Client: The target is a lactate/malate family dehydrogenase from Lactobacillaceae, possibly a single domain of it: MRKLGVIGIGNVGVTVAYTIVSQGIADELVMIDANDKKVLAEKLDFEDAMPRMPYHTEIKIQDYADLKDADVVITAFGDIQASVRTGNRFAEFEINSKNAVEVGRKLKEAGFNGALINTSNPCDA

The starting nanobody, numbered sequentially along its chain, is: EVQLVESGGGLVQAGGSLRLSCVASGIDVGLSFMAWYRQPPGNERDWVATIIARIITYADSVKGRFTVSRDNAKNTLYLQMNSLEPEDTATYYCWDIVNMIWGQGTLVTVSS

Predicted complex (target, then binder):
Amino acid sequence: MRKLGVIGIGNVGVTVAYTIVSQGIADELVMIDANDKKVLAEKLDFEDAMPRMPYHTEIKIQDYADLKDADVVITAFGDIQASVRTGNRFAEFEINSKNAVEVGRKLKEAGFNGALINTSNPCDA
Amino acid sequence: EVQLVESGGGLVQAGGSLRLSCVASGIDVGLSFMAWYRQPPGNERDWVATIIARIITYADSVKGRFTVSRDNAKNTLYLQMNSLEPEDTATYYCWDIVNMIWGQGTLVTVSS
Repeated sequence: MRKLGVIGIGNVGVTVAYTIVSQGIADELVMIDANDKKVLAEKLDFEDAMPRMPYHTEIKIQDYADLKDADVVITAFGDIQASVRTGNRFAEFEINSKNAVEVGRKLKEAGFNGALINTSNPCDA
Repeated sequence: EVQLVESGGGLVQAGGSLRLSCVASGIDVGLSFMAWYRQPPGNERDWVATIIARIITYADSVKGRFTVSRDNAKNTLYLQMNSLEPEDTATYYCWDIVNMIWGQGTLVTVSS
């Protein structure tokens, strides 16, 4: 059974999650975001779309404990639209750094030992 | 800045083979979520294959004929295409899904 996680359900995170579901990459997808209502809405949207897809993915939300046995976790914190609106790439970098540290701590506490894939950070490029 | 450069396309006869390369900079291919897409002449881009960590997934139309691999030392993603058919004629693109960056593409033409 393949289990993947996506942490950060903004524009990038939704695209990553949709790709996973629509291409049958995972049997189970765990989605986590600070905004509970947004994550639930995206789960319901994916579940409404899934009968028209050739694959089935079980979607769970908002619990780091479900990531313990995940094969891959993708972090997708950056919001390109927010960066464009403000014009402040340094503010985006600072927010992403704080999120990355907190996510790393929560993943360690959950016992995750799979592959972690992060979004590129403008300052790291 | 993330950049992806495809190469290895060309003219090949049906039944033949080609290996495409996607050289990446600004990301680590081994830690990326990447895909191959193709755009046949006059058509939209179609999904070919996706790689994330050790997980590789193929579209039904290419399964068994195409193989994705990578070389982390060269930071390069490969698409090995065997048993090519005229329907495989397309411009092939690599895509970094998380950064939403496409390469510029490499043309593959399969003749009868």

Consultant: All structures and binding changes here come from computer predictions, not laboratory measurements.

Client: What does V98P do? V98, in the binder's CDR3, rests against the target's T119.

Consultant: Predicted affinity decreases, and the variant has no reliable binding pose. Proline restricts the backbone and removes its amide hydrogen, which may distort this loop.

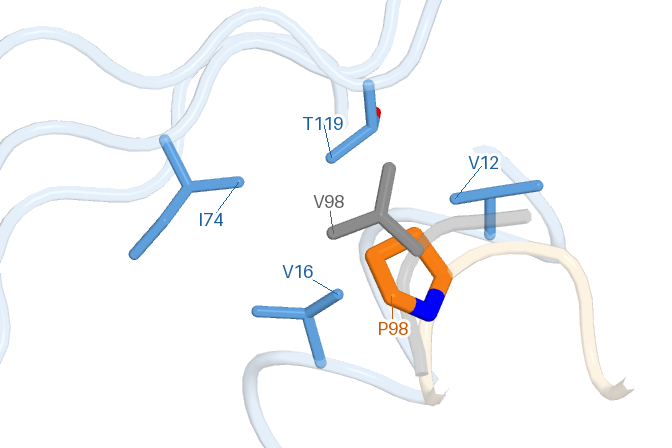
V98P is shown near target V12, V16, I74 and T119, with the old side chain gray, the new one orange and target residues blue. The close-ups each come from a single predicted structure, whose polar contacts are dashed; the description keeps to bonds found in a majority of the models.

Client: In CDR2, I55 lies against the target's R2. What about I55V?

Consultant: That brings a large decrease in predicted affinity, with no dependable pose. Valine is only one carbon shorter, so the position may need isoleucine's full reach.

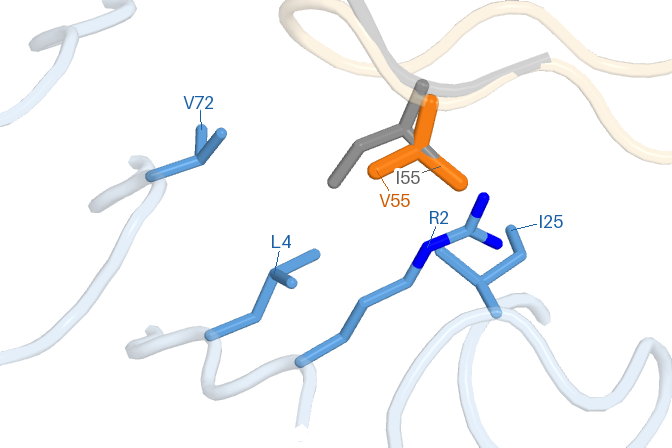
I55V is laid onto the earlier design's pose, beside target R2, L4, I25 and V72.

Client: Its neighbor I56 makes no consistent contact with the target. How does I56L fare?

Consultant: Predicted affinity decreases, and the docking becomes uncertain. Contacts do not explain this, though isoleucine's branching near the backbone might help shape CDR2.

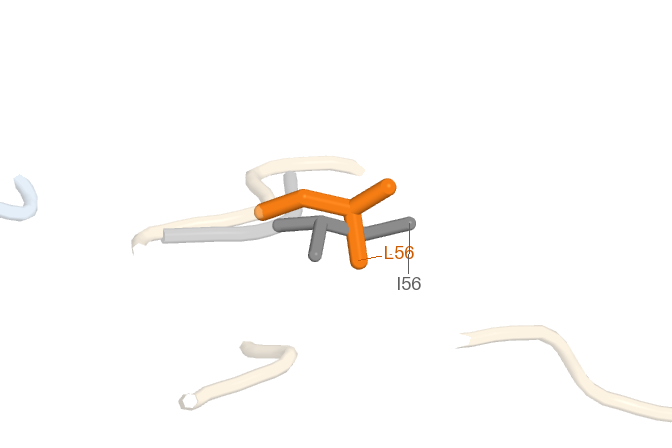
I56L is laid onto the earlier design's pose, with no target residue close enough to draw.

Client: Suppose V98, the binder's contact with target T119, takes an aromatic ring through V98Y.

Consultant: The variant decreases predicted affinity and cannot be placed with confidence. In this setting the ring may lack room, or its hydroxyl may lack a partner. The starting design remains the running best.

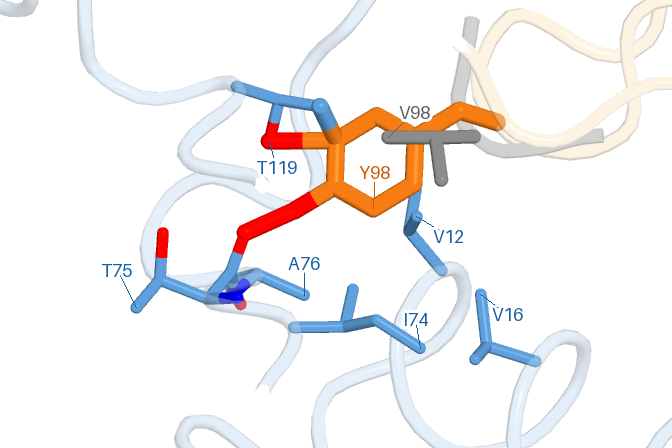
V98Y is shown with target V12, V16, I74, T75, A76 and T119.

Client: F33 in CDR1 sits against the target's helical V16, T19 and I20 and the loop residue I25. What happens with F33M?

Consultant: Predicted affinity increases, making this the running best. The pose shifts, and M33 keeps V16 while reaching the target's strand residues I74 and I117. Binder I52 loses its packing against V72, I74 and I117, but A53 gains V72, and I55 gains L4 and V72. A flexible hydrophobic chain probably fits between helix and strands more easily than a rigid ring.

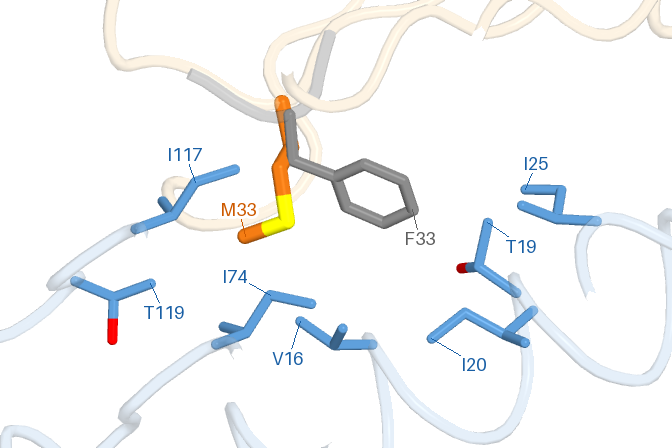
F33M is shown among target V16, T19, I20, I25, I74, I117 and T119.

Client: Binder I55 now touches the target's R2, L4 and V72. What comes of I55D?

Consultant: Predicted affinity decreases sharply, and no trustworthy pose emerges. Aspartate could in principle pair with arginine, but putting a short, charged group beside the oily L4 and V72 probably costs more than it returns.

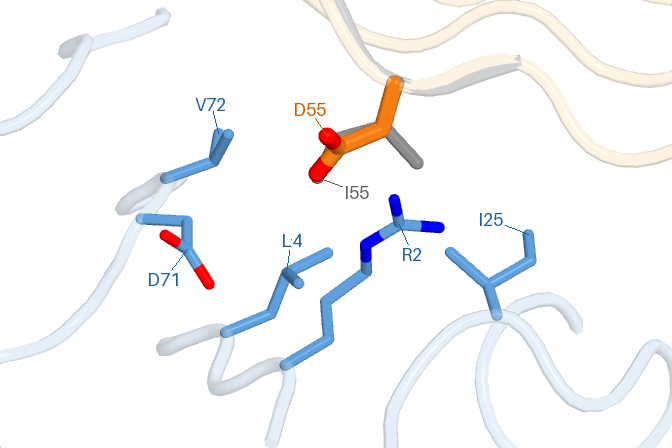
I55D is laid onto the earlier design's pose, near target R2, L4, I25, D71 and V72.

Client: And T57I? That CDR2 threonine leans on the target's I25.

Consultant: There is a large decrease in predicted affinity. I57 still touches I25. Binder M33 trades I74 and I117 for T19, and I52 replaces A53 against V72. These changes do not clearly explain the loss, though threonine's small size or hydroxyl may matter.

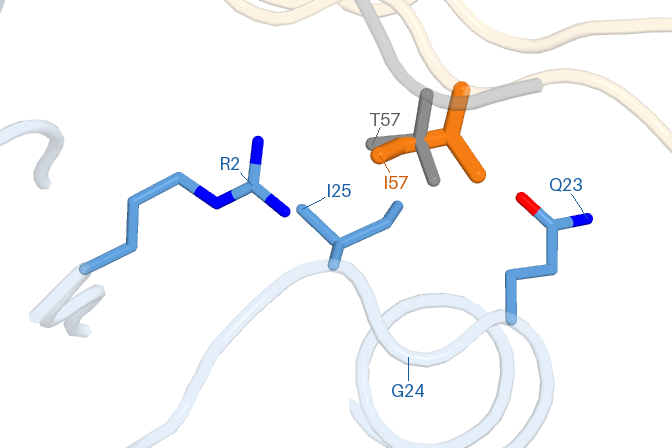
T57I is shown beside target R2, Q23, G24 and I25.

Client: How does I55V behave with M33 present, where I55 contacts the target's R2, L4 and V72?

Consultant: Again predicted affinity decreases steeply, leaving the pose unresolved. The same result with either F33 or M33 suggests that valine is too short in both arrangements.

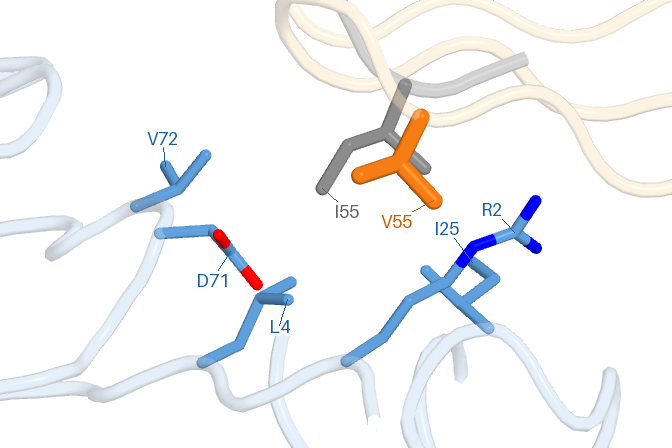
I55V is shown with target R2, L4, I25, D71 and V72.

Client: In the running best, CDR2's I52 only grazes the target's I20, I25, V72, I74 and I117. What does I52L give?

Consultant: A decrease in predicted affinity. L52 settles against L4, V72, I74 and I117, while binder M33 gives up V16, I74 and I117 and picks up T19. The two side chains may compete for one hydrophobic patch, so closer packing by one need not help the whole interface.

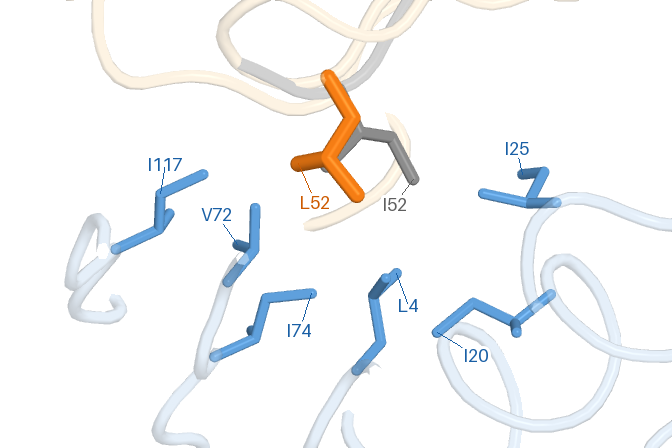
I52L is shown among target L4, I20, I25, V72, I74 and I117.

Client: What about I55K, putting lysine where isoleucine meets the target's R2, L4 and V72?

Consultant: Predicted affinity decreases greatly, with no credible pose. Lysine has the length but brings a positive charge near R2. Since aspartate and valine also lose, hydrophobic shape probably matters more than the sign of the charge.

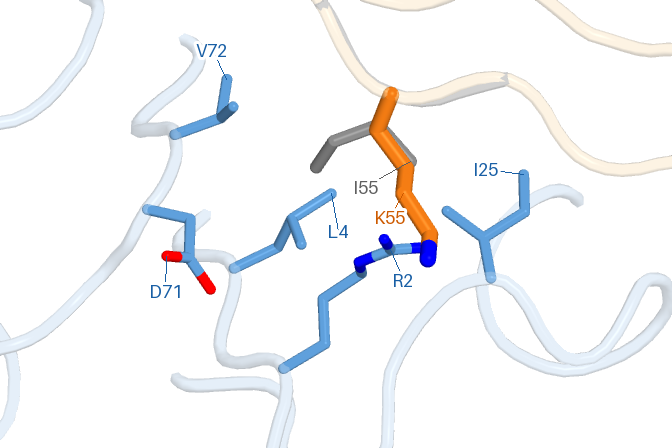
I55K is laid onto the earlier design's pose, next to target R2, L4, I25, D71 and V72.

Client: Binder M33 nestles against the target's V16, I74 and I117. How does M33K compare?

Consultant: It causes a large decrease in predicted affinity, and the binder finds no convincing placement. Lysine is long and flexible like methionine, but its charge would probably be buried among nonpolar side chains. The F33M design stays the running best.

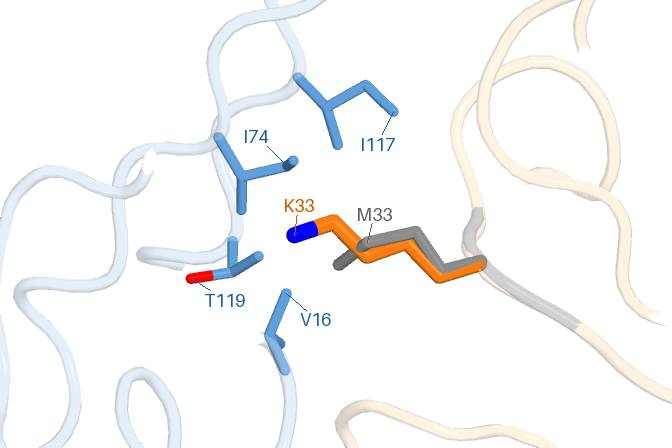
M33K is laid onto the earlier design's pose, facing target V16, I74, I117 and T119.

Client: CDR3's I97 just brushes the target's T15, V16 and T19. What follows from I97V?

Consultant: Predicted affinity increases, and the substitution joins F33M in the running best. V97 packs against T19. Binder M33 also gains T19 while releasing I74 and I117, I52 regains V72 and I74, and A53 loses its hold on V72. The smaller side chain may let CDR3 sit more snugly against the helix.

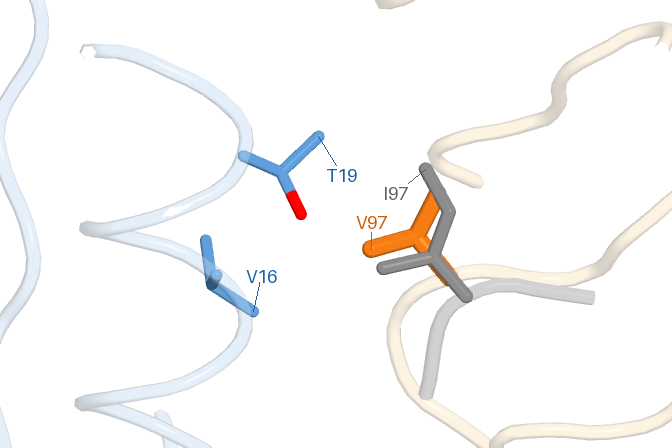
I97V is shown beside target V16 and T19.

Client: Binder T57 still rests on the target's I25. What is the effect of T57D?

Consultant: Predicted affinity decreases markedly, and the pose is no longer well defined. A charge is a poor partner for I25. Because isoleucine also loses here, the site seems to suit something both small and uncharged.

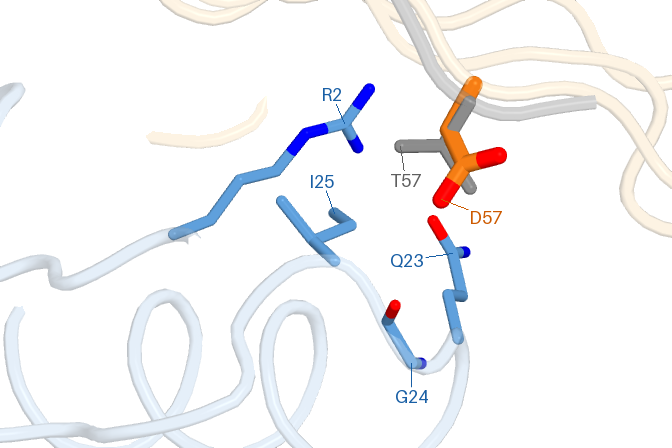
T57D is shown with target R2, Q23, G24 and I25.

Client: L31 in CDR1 makes only glancing contact with the target's I117. What about L31I?

Consultant: Predicted affinity is essentially unchanged, so L31 stays. I31 skims I117 just as lightly, suggesting that this peripheral position hardly distinguishes the two shapes.

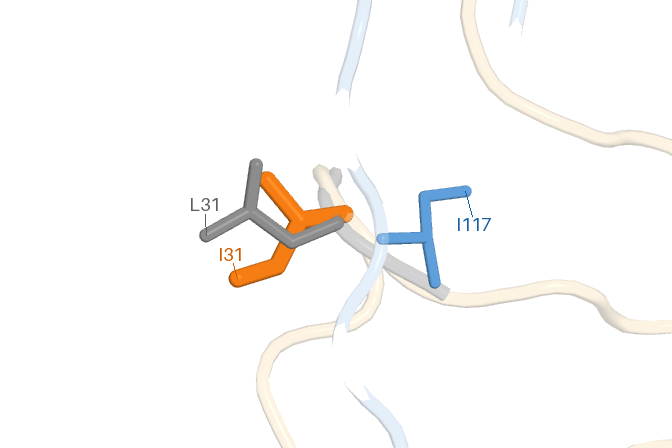
L31I is shown near target I117.

Client: With M33 and V97 in place, binder V98 still touches target T119. How does V98F do?

Consultant: Predicted affinity increases, and this becomes the running best. F98 keeps T119 and adds V16, I74 and I117, although binder I52 loses V72. The ring appears to fill hydrophobic space that valine cannot reach. Tyrosine's earlier loss could reflect its hydroxyl, but that variant still had F33 and I97, so crowding is also possible.

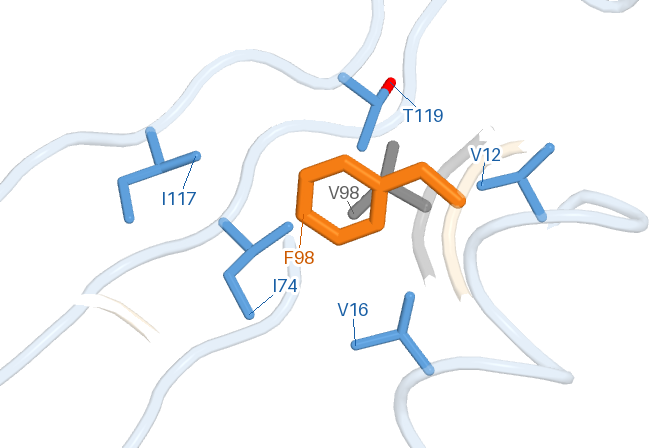
V98F is shown among target V12, V16, I74, I117 and T119.

Client: CDR2's A53 sits at the very edge of contact with the target's V72, A115 and I117. What does A53H change?

Consultant: Predicted affinity holds about level, and A53 is retained. H53 does lie against V72 and A115, but that packing may be offset by the cost of partly burying a polar ring.

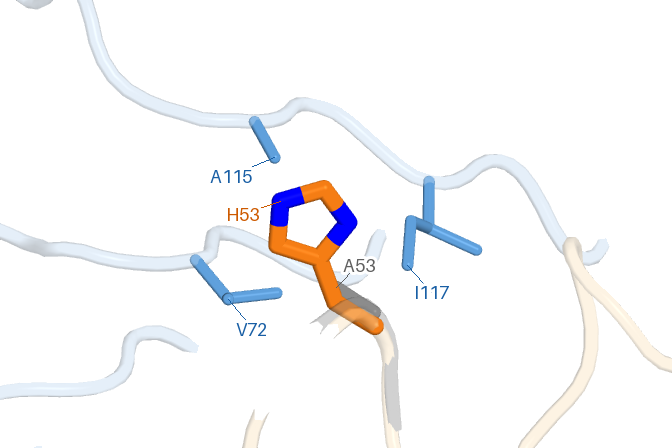
A53H is shown with target V72, A115 and I117.

Client: And I55T, where the running best has I55 against the target's R2?

Consultant: The decrease in predicted affinity is large. T55 still touches R2, so that contact alone does not explain the result. Threonine is shorter and more polar, and like the other replacements here it probably fails to reproduce isoleucine's nonpolar shape.

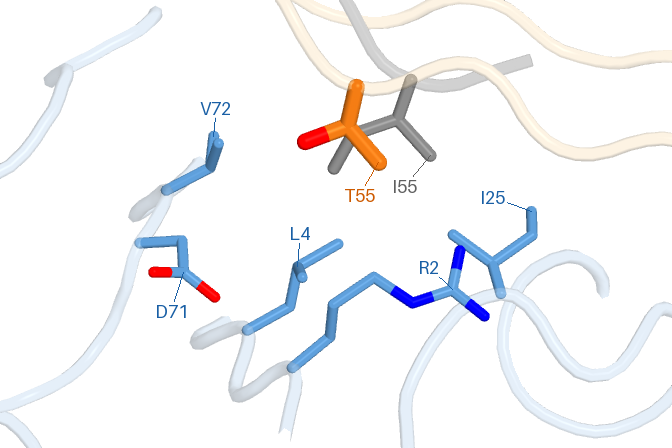
I55T is shown beside target R2, L4, I25, D71 and V72.

Client: Which design comes out best overall?

Consultant: The one carrying F33M, I97V and V98F. Its predicted affinity is far higher than the starting design's, and its interface is modelled with confidence. Its sequence is: EVQLVESGGGLVQAGGSLRLSCVASGIDVGLSMMAWYRQPPGNERDWVATIIARIITYADSVKGRFTVSRDNAKNTLYLQMNSLEPEDTATYYCWDVFNMIWGQGTLVTVSS

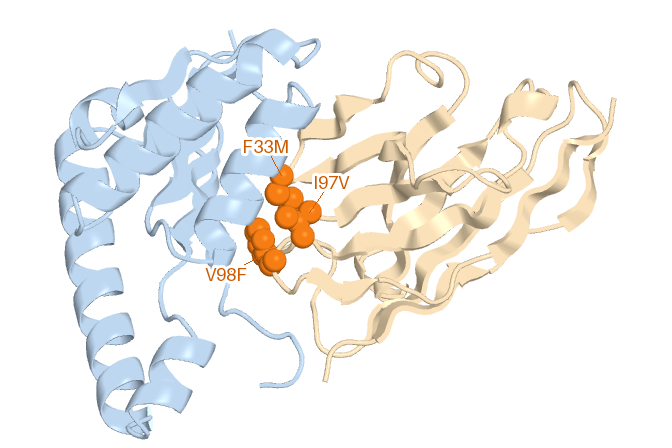
The whole final complex is shown with the target pale blue, the binder pale orange and the side chains that differ from the start as orange spheres.

Client: What does this target want from a binder?

Consultant: The predictions favor uncharged, closely fitting side chains over a largely hydrophobic surface where a helix meets strands. On the binder, flexible M33 and compact V97 cover the target's V16 and T19. Alongside them, aromatic F98 spans V16, I74, I117 and T119. I52 also rests on I74 and I117, and M100 touches T15.

The modelled polar anchor is the target's Q23, which hydrogen bonds with binder Y37, W47 and T50, although no variant tests those residues. In CDR2, the predictions strongly favor isoleucine at 55, against target R2, and threonine at 57, against target I25.

They disfavor charge at binder positions 33, 55 and 57, shorter side chains at 55, isoleucine at 57, and leucine at 52 or 56. At 98, proline and tyrosine both lose in the starting design. Positions 31 and 53 tolerate the substitutions tried without benefit. Added contact alone does not ensure higher predicted affinity, so each side chain is best judged together with the neighbors that share its patch.